# Designing a minibinder against a Helicobacter GP-PDE domain-containing protein

The target is a GP-PDE domain-containing protein from Helicobacter.

Target sequence: MLILGHPLIPSPRFIFIKNTDDIHSSTNNDIVYFEAHPKNLELAKYCFENSVNFSVVFLLHKTETDIFFLFNAFKPHYYIFKDIKQAITAQSHATNYLLDSKILFSMDLNDTELWEICAKNQIDGVISKDLILLK

Starting minibinder: GENGEDSEEDKEERERLIEEIKELLEKIIKKLKKKIKELKKSKSEESKKEAKKFELLVPAAKKLMEELEEYDLEDLKIIANMLKDMLANL

The two are predicted to dock like this:
Amino acid sequence: MLILGHPLIPSPRFIFIKNTDDIHSSTNNDIVYFEAHPKNLELAKYCFENSVNFSVVFLLHKTETDIFFLFNAFKPHYYIFKDIKQAITAQSHATNYLLDSKILFSMDLNDTELWEICAKNQIDGVISKDLILLK
Amino acid sequence: GENGEDSEEDKEERERLIEEIKELLEKIIKKLKKKIKELKKSKSEESKKEAKKFELLVPAAKKLMEELEEYDLEDLKIIANMLKDMLANL
């Protein structure tokens, strides 16, 4: 299981962006990210076409499967979830359908109960909530 | 109500756009099912793995069709444009 944002484990830098101009501050070791929302589909397309590593963050909404359909063509590096039930559902889809993108659950890395749930459900990874500014 | 002609025009454009998106999704689903069937006829493990990647997209497209009323007009315009590109590349 991947662990991103742990102080003792090297991880890429996650950079929140709103538009393509923000990409100028990123490097090849960075991952840009933004909300998984139709308003950001052209941004995702730009990242894909220009080989920019990007991830999308699912905020608290119930339509992750339809949003996944829209973003899947652009091959995000990570799908990041803030709801554990959504992360588990997404992981099941990724595993069963052999998706290349990895599933991350954004959590407090000291939360032992959530850690055990992620491990039990074989989530691809966890990411410190302090790295992902979208709430 | 108190909403003017712009609000009624937005409702009509939204309804037309939803129907357009449903038609696009129906065409996309048909092409996806055809692609899956072709990949499954091949006996190679690579084709079977590729078929699995496409299999999720059918129910995902159907879920999007069911949830169109959750999106505002500007989001629907973006969705329609992306679906036209997707259909052209299938």

All structures and binding changes described here are computed from predicted interfaces, not measured.

## Round 1: I78Y/N81K

The paired change I78Y/N81K is predicted to impair binding severely relative to the starting design, which serves as the first template. Binder I78, in the third helix, rests against target P38 and L41, while binder N81 makes no lasting contact. The variant cannot be placed reliably on the target. Tyrosine may be too bulky for the isoleucine's spot, but its effect cannot be separated from that of the lysine. Neither change is kept.

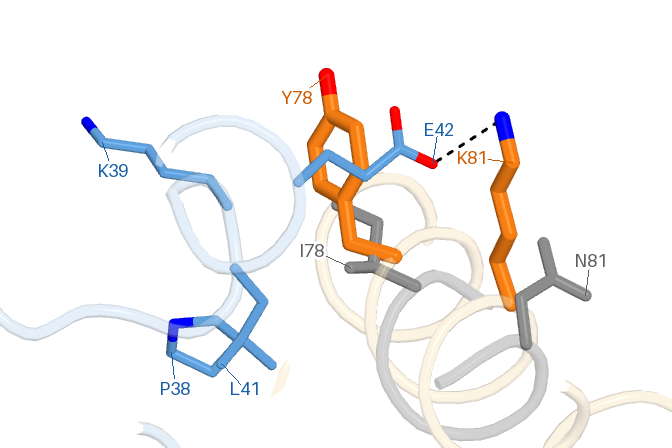
I78Y/N81K beside target P38, K39, L41 and E42, with old side chains in gray, new ones in orange and target residues in blue. Only one of the repeated predictions is pictured each time, with dashes for its possible hydrogen bonds; the description keeps to bonds found in a majority of the models.

## Round 2: M86Y

With M86Y, the modelled interface deteriorates sharply. Binder M86, late in the third helix, lies against target F69, and the tyrosine variant has no dependable bound arrangement. A flexible methionine can mould itself to an aromatic ring, which a rigid, wider tyrosine may be unable to do here. The template keeps M86.

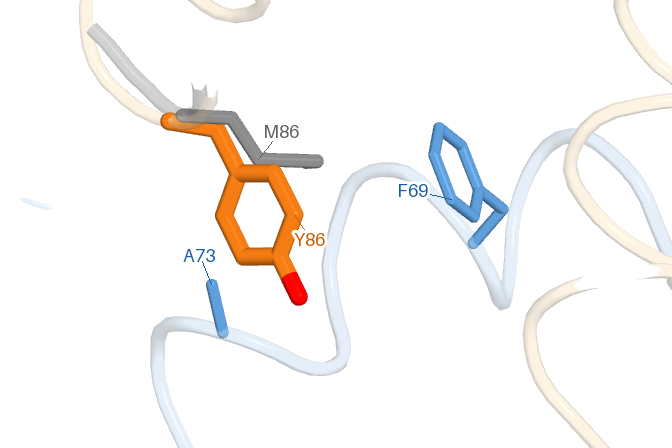
M86Y laid onto the template's pose, near target F69 and A73.

## Round 3: K53Q/M82F

Together, K53Q and M82F are predicted to improve binding. In the second helix, binder K53 touches target L98 and forms a salt bridge with target D100. Glutamine still touches L98 and hydrogen-bonds to its backbone, while binder K49 takes over the salt bridge.

In the third helix, binder F82 keeps the methionine's contacts with target L41 and F74 and also reaches L70, plausibly filling this hydrophobic patch better. Binder I79 loses L70, and binder D85 loses its salt bridge with target K45. Either change could account for the gain, and both enter the template.

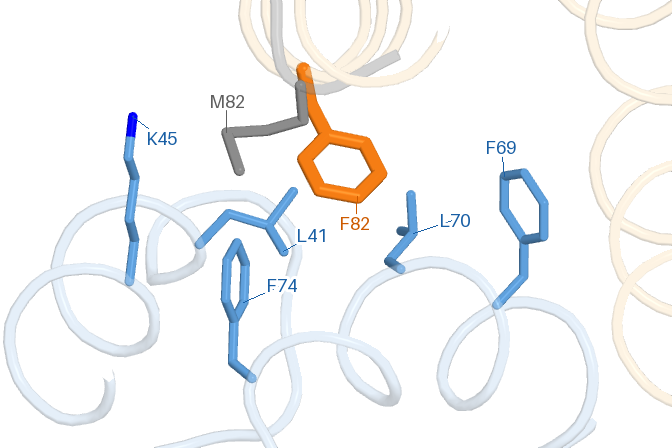
M82F among target L41, K45, F69, L70 and F74.

## Round 4: L56I/L64I

The L56I/L64I variant is predicted to bind much more weakly. Both positions lie in the second helix. Binder L56 meets target F68, Y97 and L99, but isoleucine retains only Y97. At binder position 64, contacts with target D66 and F69 give way to one with L70, and binder A60, K63 and I78 also lose contacts.

Isoleucine matches leucine in size but branches closer to the backbone, so shape is the likely problem at one or both sites. Both leucines stay.

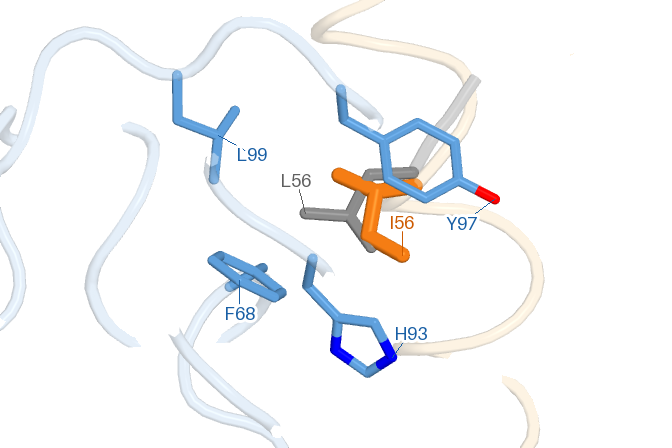
L56I beside target F68, H93, Y97 and L99.

## Round 5: L57Q

On its own, L57Q is predicted to improve binding greatly. Binder L57, in the second helix, simply leans on target F69. Glutamine preserves that contact and adds hydrogen bonds to the F69 backbone and to target N72. Its methylene groups can lie against the ring while its amide reaches polar partners that leucine cannot satisfy. This probably outweighs the loss of contacts between binder K63 and target T63, and between binder I78 and target L41. Q57 joins the template.

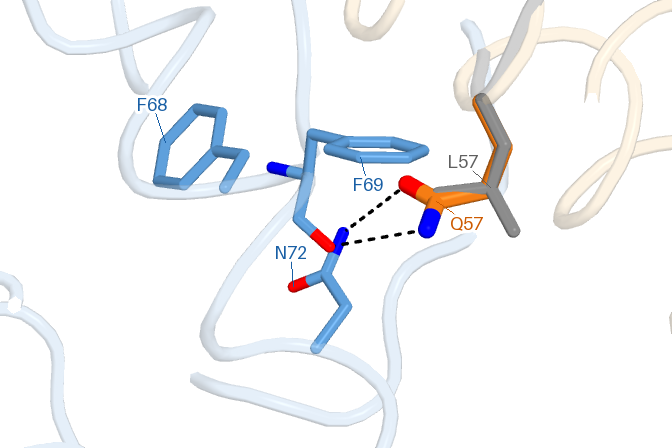
L57Q beside target F68, F69 and N72.

## Round 6: K63Y/L64V

K63Y/L64V makes the modelled interface deteriorate markedly. At binder position 63, tyrosine touches target T65 just as lysine does. Next door, the shorter V64 holds on to target D66 and F69 but no longer reaches L70. Binder Q57 also loses its hydrogen bonds to target F69 and N72, suggesting a shift in how the second helix sits. The cause cannot be assigned to either change, and the template stands.

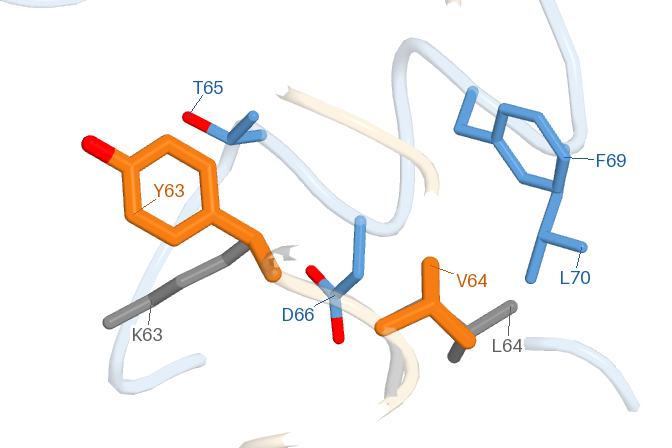
K63Y/L64V with target T65, D66, F69 and L70.

## Round 7: A60Q/Y71M

A60Q combined with Y71M is predicted to impair binding heavily. Binder A60 sits against target T65 and F69. Glutamine there trades T65 for F68 and hydrogen-bonds to the F69 backbone, while binder Q57 loses its bonds to that backbone and to target N72. The glutamines may be competing for the same site.

In the loop after the second helix, binder Y71 touches target P38 and hydrogen-bonds to D66, whereas methionine makes no stable contact. Binder D75 picks up P38, but binder L64 loses D66. Both changes are dropped.

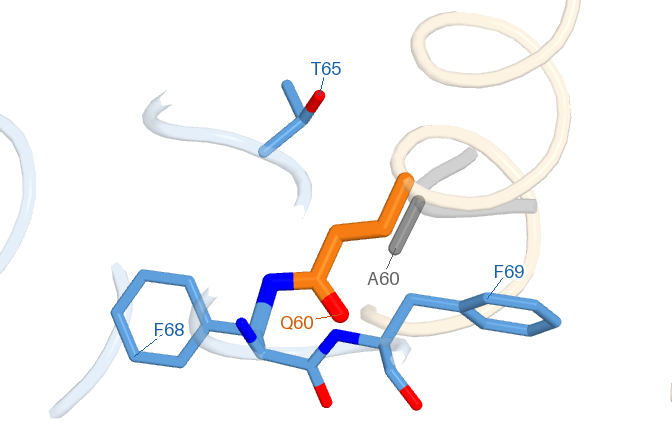
A60Q near target T65, F68 and F69.

## Round 8: Y71H

Y71H alone yields a design predicted to bind far more weakly. Histidine keeps the hydrogen bond to target D66 but loses the contact with target P38. Binder E67 now lies close to the like-charged D66, binder L64 loses target L70, and binder Q57 loses its hydrogen bonds. Bonding to D66 thus seems insufficient: tyrosine probably suits this loop because it spans both the proline and the aspartate. Y71 is retained.

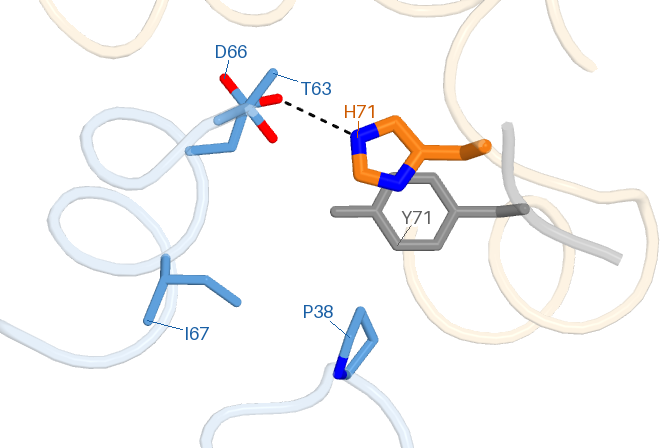
Y71H with target P38, T63, D66 and I67.

## Round 9: L64K

The modelled interface deteriorates drastically with L64K. Binder L64 nestles among target D66, F69 and L70, and the lysine variant finds no trustworthy position on the target. Although an aspartate is nearby, the other neighbours are hydrophobic, and burying a charge among them is probably costly. With the isoleucine and valine variants, this points to a need for both leucine's shape and its nonpolar character. L64 remains.

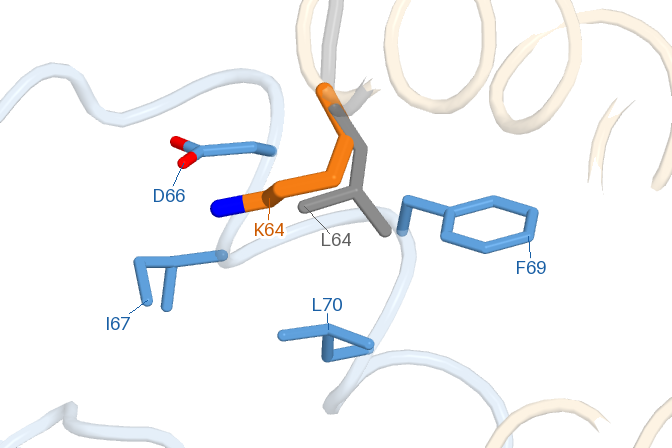
L64K laid onto the template's pose, among target D66, I67, F69 and L70.

## Round 10: Q57F/M86V

For Q57F/M86V, the prediction is much weaker binding. Binder F57 touches target F69 and N72 but cannot make the glutamine's hydrogen bonds. Binder V86, shorter than methionine, loses its hold on F69. Binder D85 regains its salt bridge with target K45, apparently too little to compensate. Each change removes an interaction around F69, so either may contribute, and neither is carried forward.

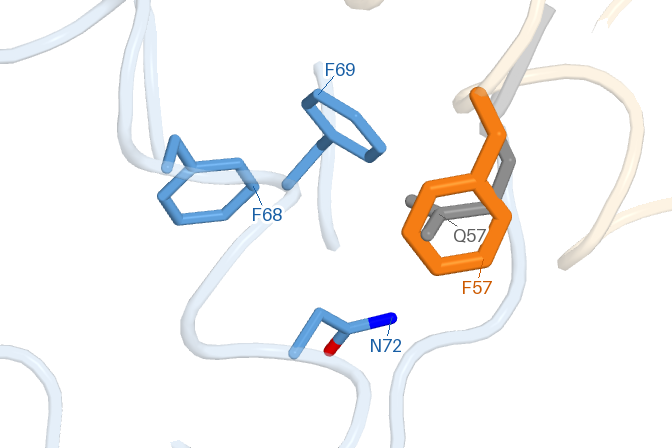
Q57F beside target F68, F69 and N72.

## Round 11: L32V/I79N

L32V/I79N is predicted to impair binding substantially. Binder L32, in the first helix, only grazes target F69, while binder I79, in the third, rests on target P38. No reliable complex emerges for the variant. Asparagine replaces a hydrophobic contact with a polar group, and both new residues favor helices less than the old ones, so the binder's own fold may suffer too. The template is unchanged.

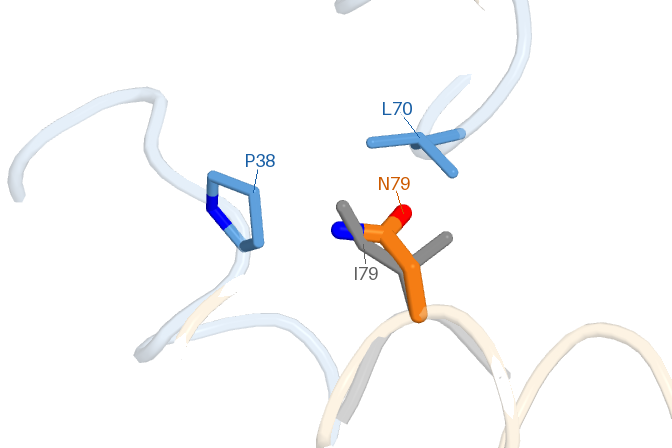
I79N laid onto the template's pose, near target P38 and L70.

## Round 12: A60S

The single change A60S is predicted to weaken binding greatly. Binder A60 touches target T65 and F69, whereas serine touches only F69. That difference hardly explains so large an effect. One possibility is that a hydroxyl is poorly accommodated against the aromatic ring, where alanine's methyl group fits without needing a hydrogen-bond partner. The template keeps alanine.

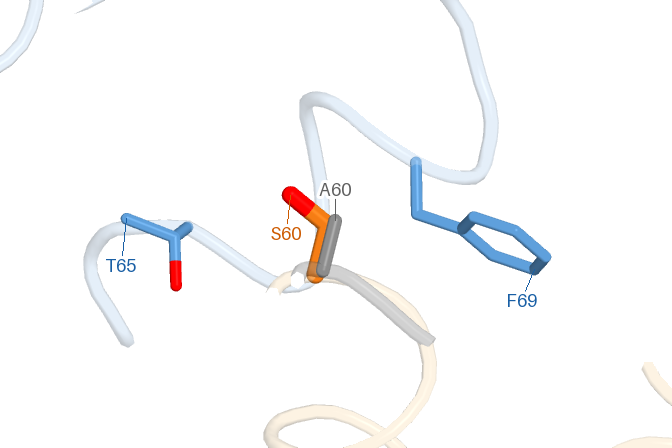
A60S beside target T65 and F69.

## Round 13: L56F/P59D

With L56F/P59D, the design is predicted to bind more tightly. In the current template, binder L56 contacts target Y97 and L99. Phenylalanine keeps these and extends to T65, F68 and H93, its broad ring apparently suiting this aromatic-rich pocket.

Binder P59 only brushes target T65 and Y97, whereas aspartate hydrogen-bonds to Y97. Removing a proline from within the second helix may also steady it. This round does not separate the two contributions, and both changes pass into the template.

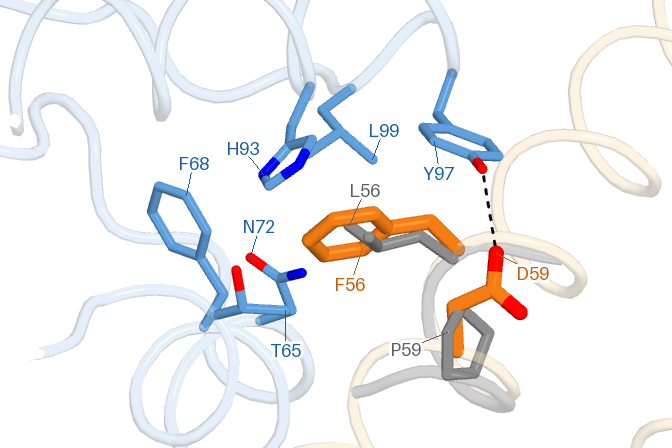
L56F/P59D with target T65, F68, N72, H93, Y97 and L99.

## Round 14: K49F/A60S

K49F/A60S causes a steep deterioration of the modelled interface. Binder F49 keeps the lysine's contact with target L98 but forfeits the salt bridge with D100. Binder S60 this time touches both target T65 and F69, yet binder Q57 loses its bond to the F69 backbone and binder I28 loses contact with F69. Binder D75, I78 and D85 gain contacts, to no net benefit. Since A60S is unfavorable by itself, the cost of K49F remains uncertain. Neither is adopted.

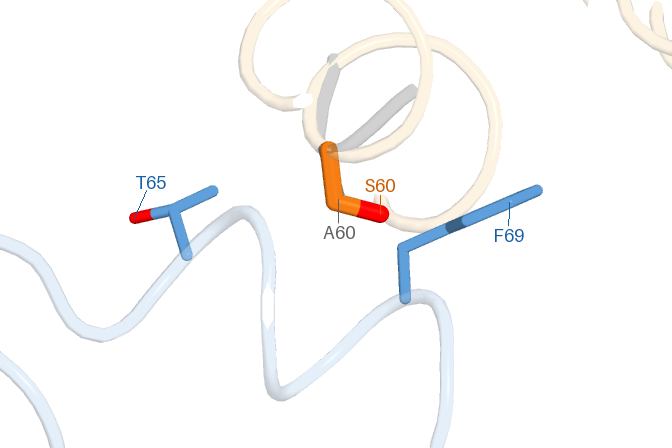
A60S near target T65 and F69.

## Round 15: F56L/N89R

The F56L/N89R variant is predicted to bind far more weakly. Back at binder position 56, leucine reaches target Y97 and L99 but gives up T65, F68 and H93. Near the binder's C-terminus, N89 has no persistent partner, and arginine brings a positive charge close to target K45. Binder D75 gains target P38, but I28 and E67 lose contacts and Q57 loses its backbone bond. An underfilled pocket and charge repulsion may both matter. The template stays as it is.

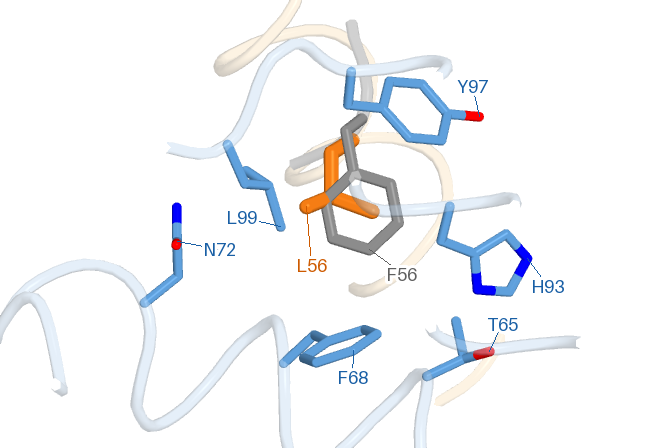
F56L among target T65, F68, N72, H93, Y97 and L99.

## Round 16: K27Q/F56L

Pairing K27Q with F56L is predicted to impair binding strongly. Binder position 27, in the first helix, does not engage the target with either side chain, while binder L56 again misses target T65, F68 and H93. The missing ring is the likelier cause, although an indirect effect of K27Q cannot be excluded. Both changes are set aside.

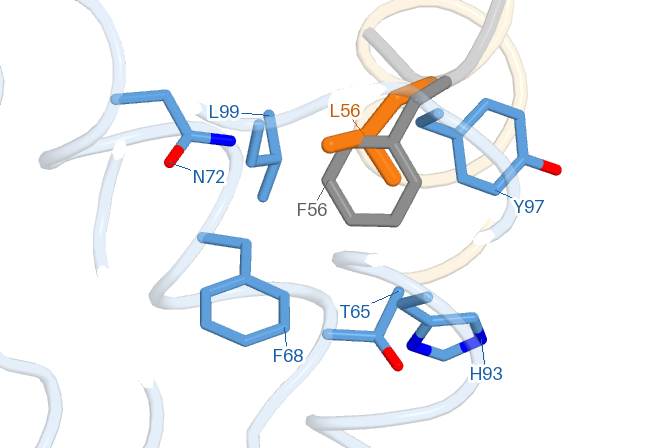
F56L beside target T65, F68, N72, H93, Y97 and L99.

## Round 17: F56L/K63E

With F56L/K63E, the modelled interface deteriorates, though less than in the two preceding rounds. Binder L56 gives up the same contacts, and binder E63 keeps target T65 but loses target T63. These contacts do not explain the smaller penalty. Every F56L variant retains D59 and still falls behind the template, which supports a contribution from phenylalanine itself. The template keeps F56 and K63.

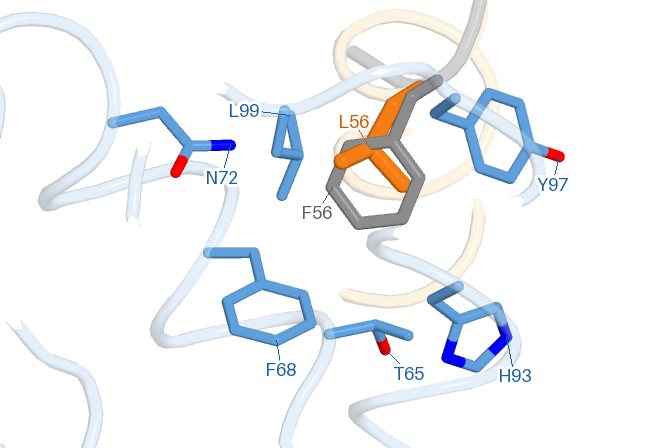
F56L with target T65, F68, N72, H93, Y97 and L99.

## The resulting design

The best design is the template from round 13, carrying K53Q/L56F/L57Q/P59D/M82F. It is predicted to bind much more tightly than the starting design, and its interface is modelled with confidence.

Final minibinder: GENGEDSEEDKEERERLIEEIKELLEKIIKKLKKKIKELKKSKSEESKKEAKQFEFQVDAAKKLMEELEEYDLEDLKIIANFLKDMLANL

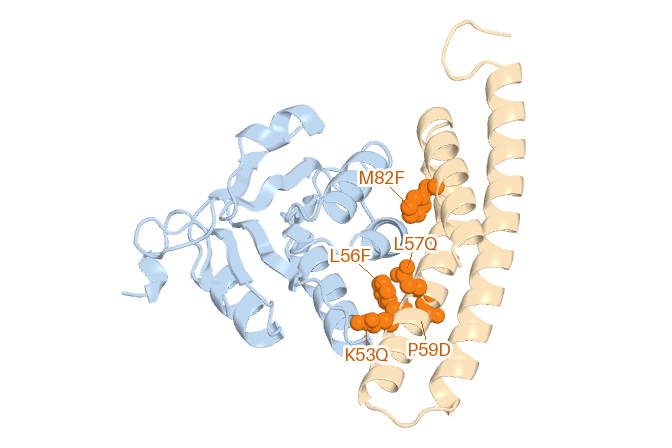
The whole final complex, with the target in pale blue, the binder in pale orange and side chains that differ from the start as orange spheres.

## What this target wants from a binder

The predictions favor a close, mostly nonpolar enclosure of target F69, supplied by binder L25, I28, A60, A61, L64, L83 and M86. Within it, they prefer a small alanine at 60, leucine at 64 and a flexible methionine at 86. At its edge, glutamine at binder position 57 gives the clearest individual gain, touching F69 while hydrogen-bonding to its backbone and to target N72.

On either side, the predictions favor aromatic rings: binder F56 against target T65, F68, H93, Y97 and L99, and binder F82 against target L41, L70 and F74. Binder Y71 links target P38 and D66, with binder I78 and I79 adding hydrophobic cover on P38. At the rim, binder K49 pairs with target D100, binder Q53 with the backbone of target L98, and binder D59 with target Y97. The benefits of Q53, D59 and F82 are seen only in paired changes.

Among single changes, the predictions argue against serine at binder position 60, lysine at 64, histidine at 71 and tyrosine at 86. Paired changes also counsel against shrinking F56, placing β-branched residues at 56, 64 or 86, and bringing positive charge near target K45. Q57 loses hydrogen bonds in several variants altered elsewhere, so the predictions favor changes that leave its geometry intact.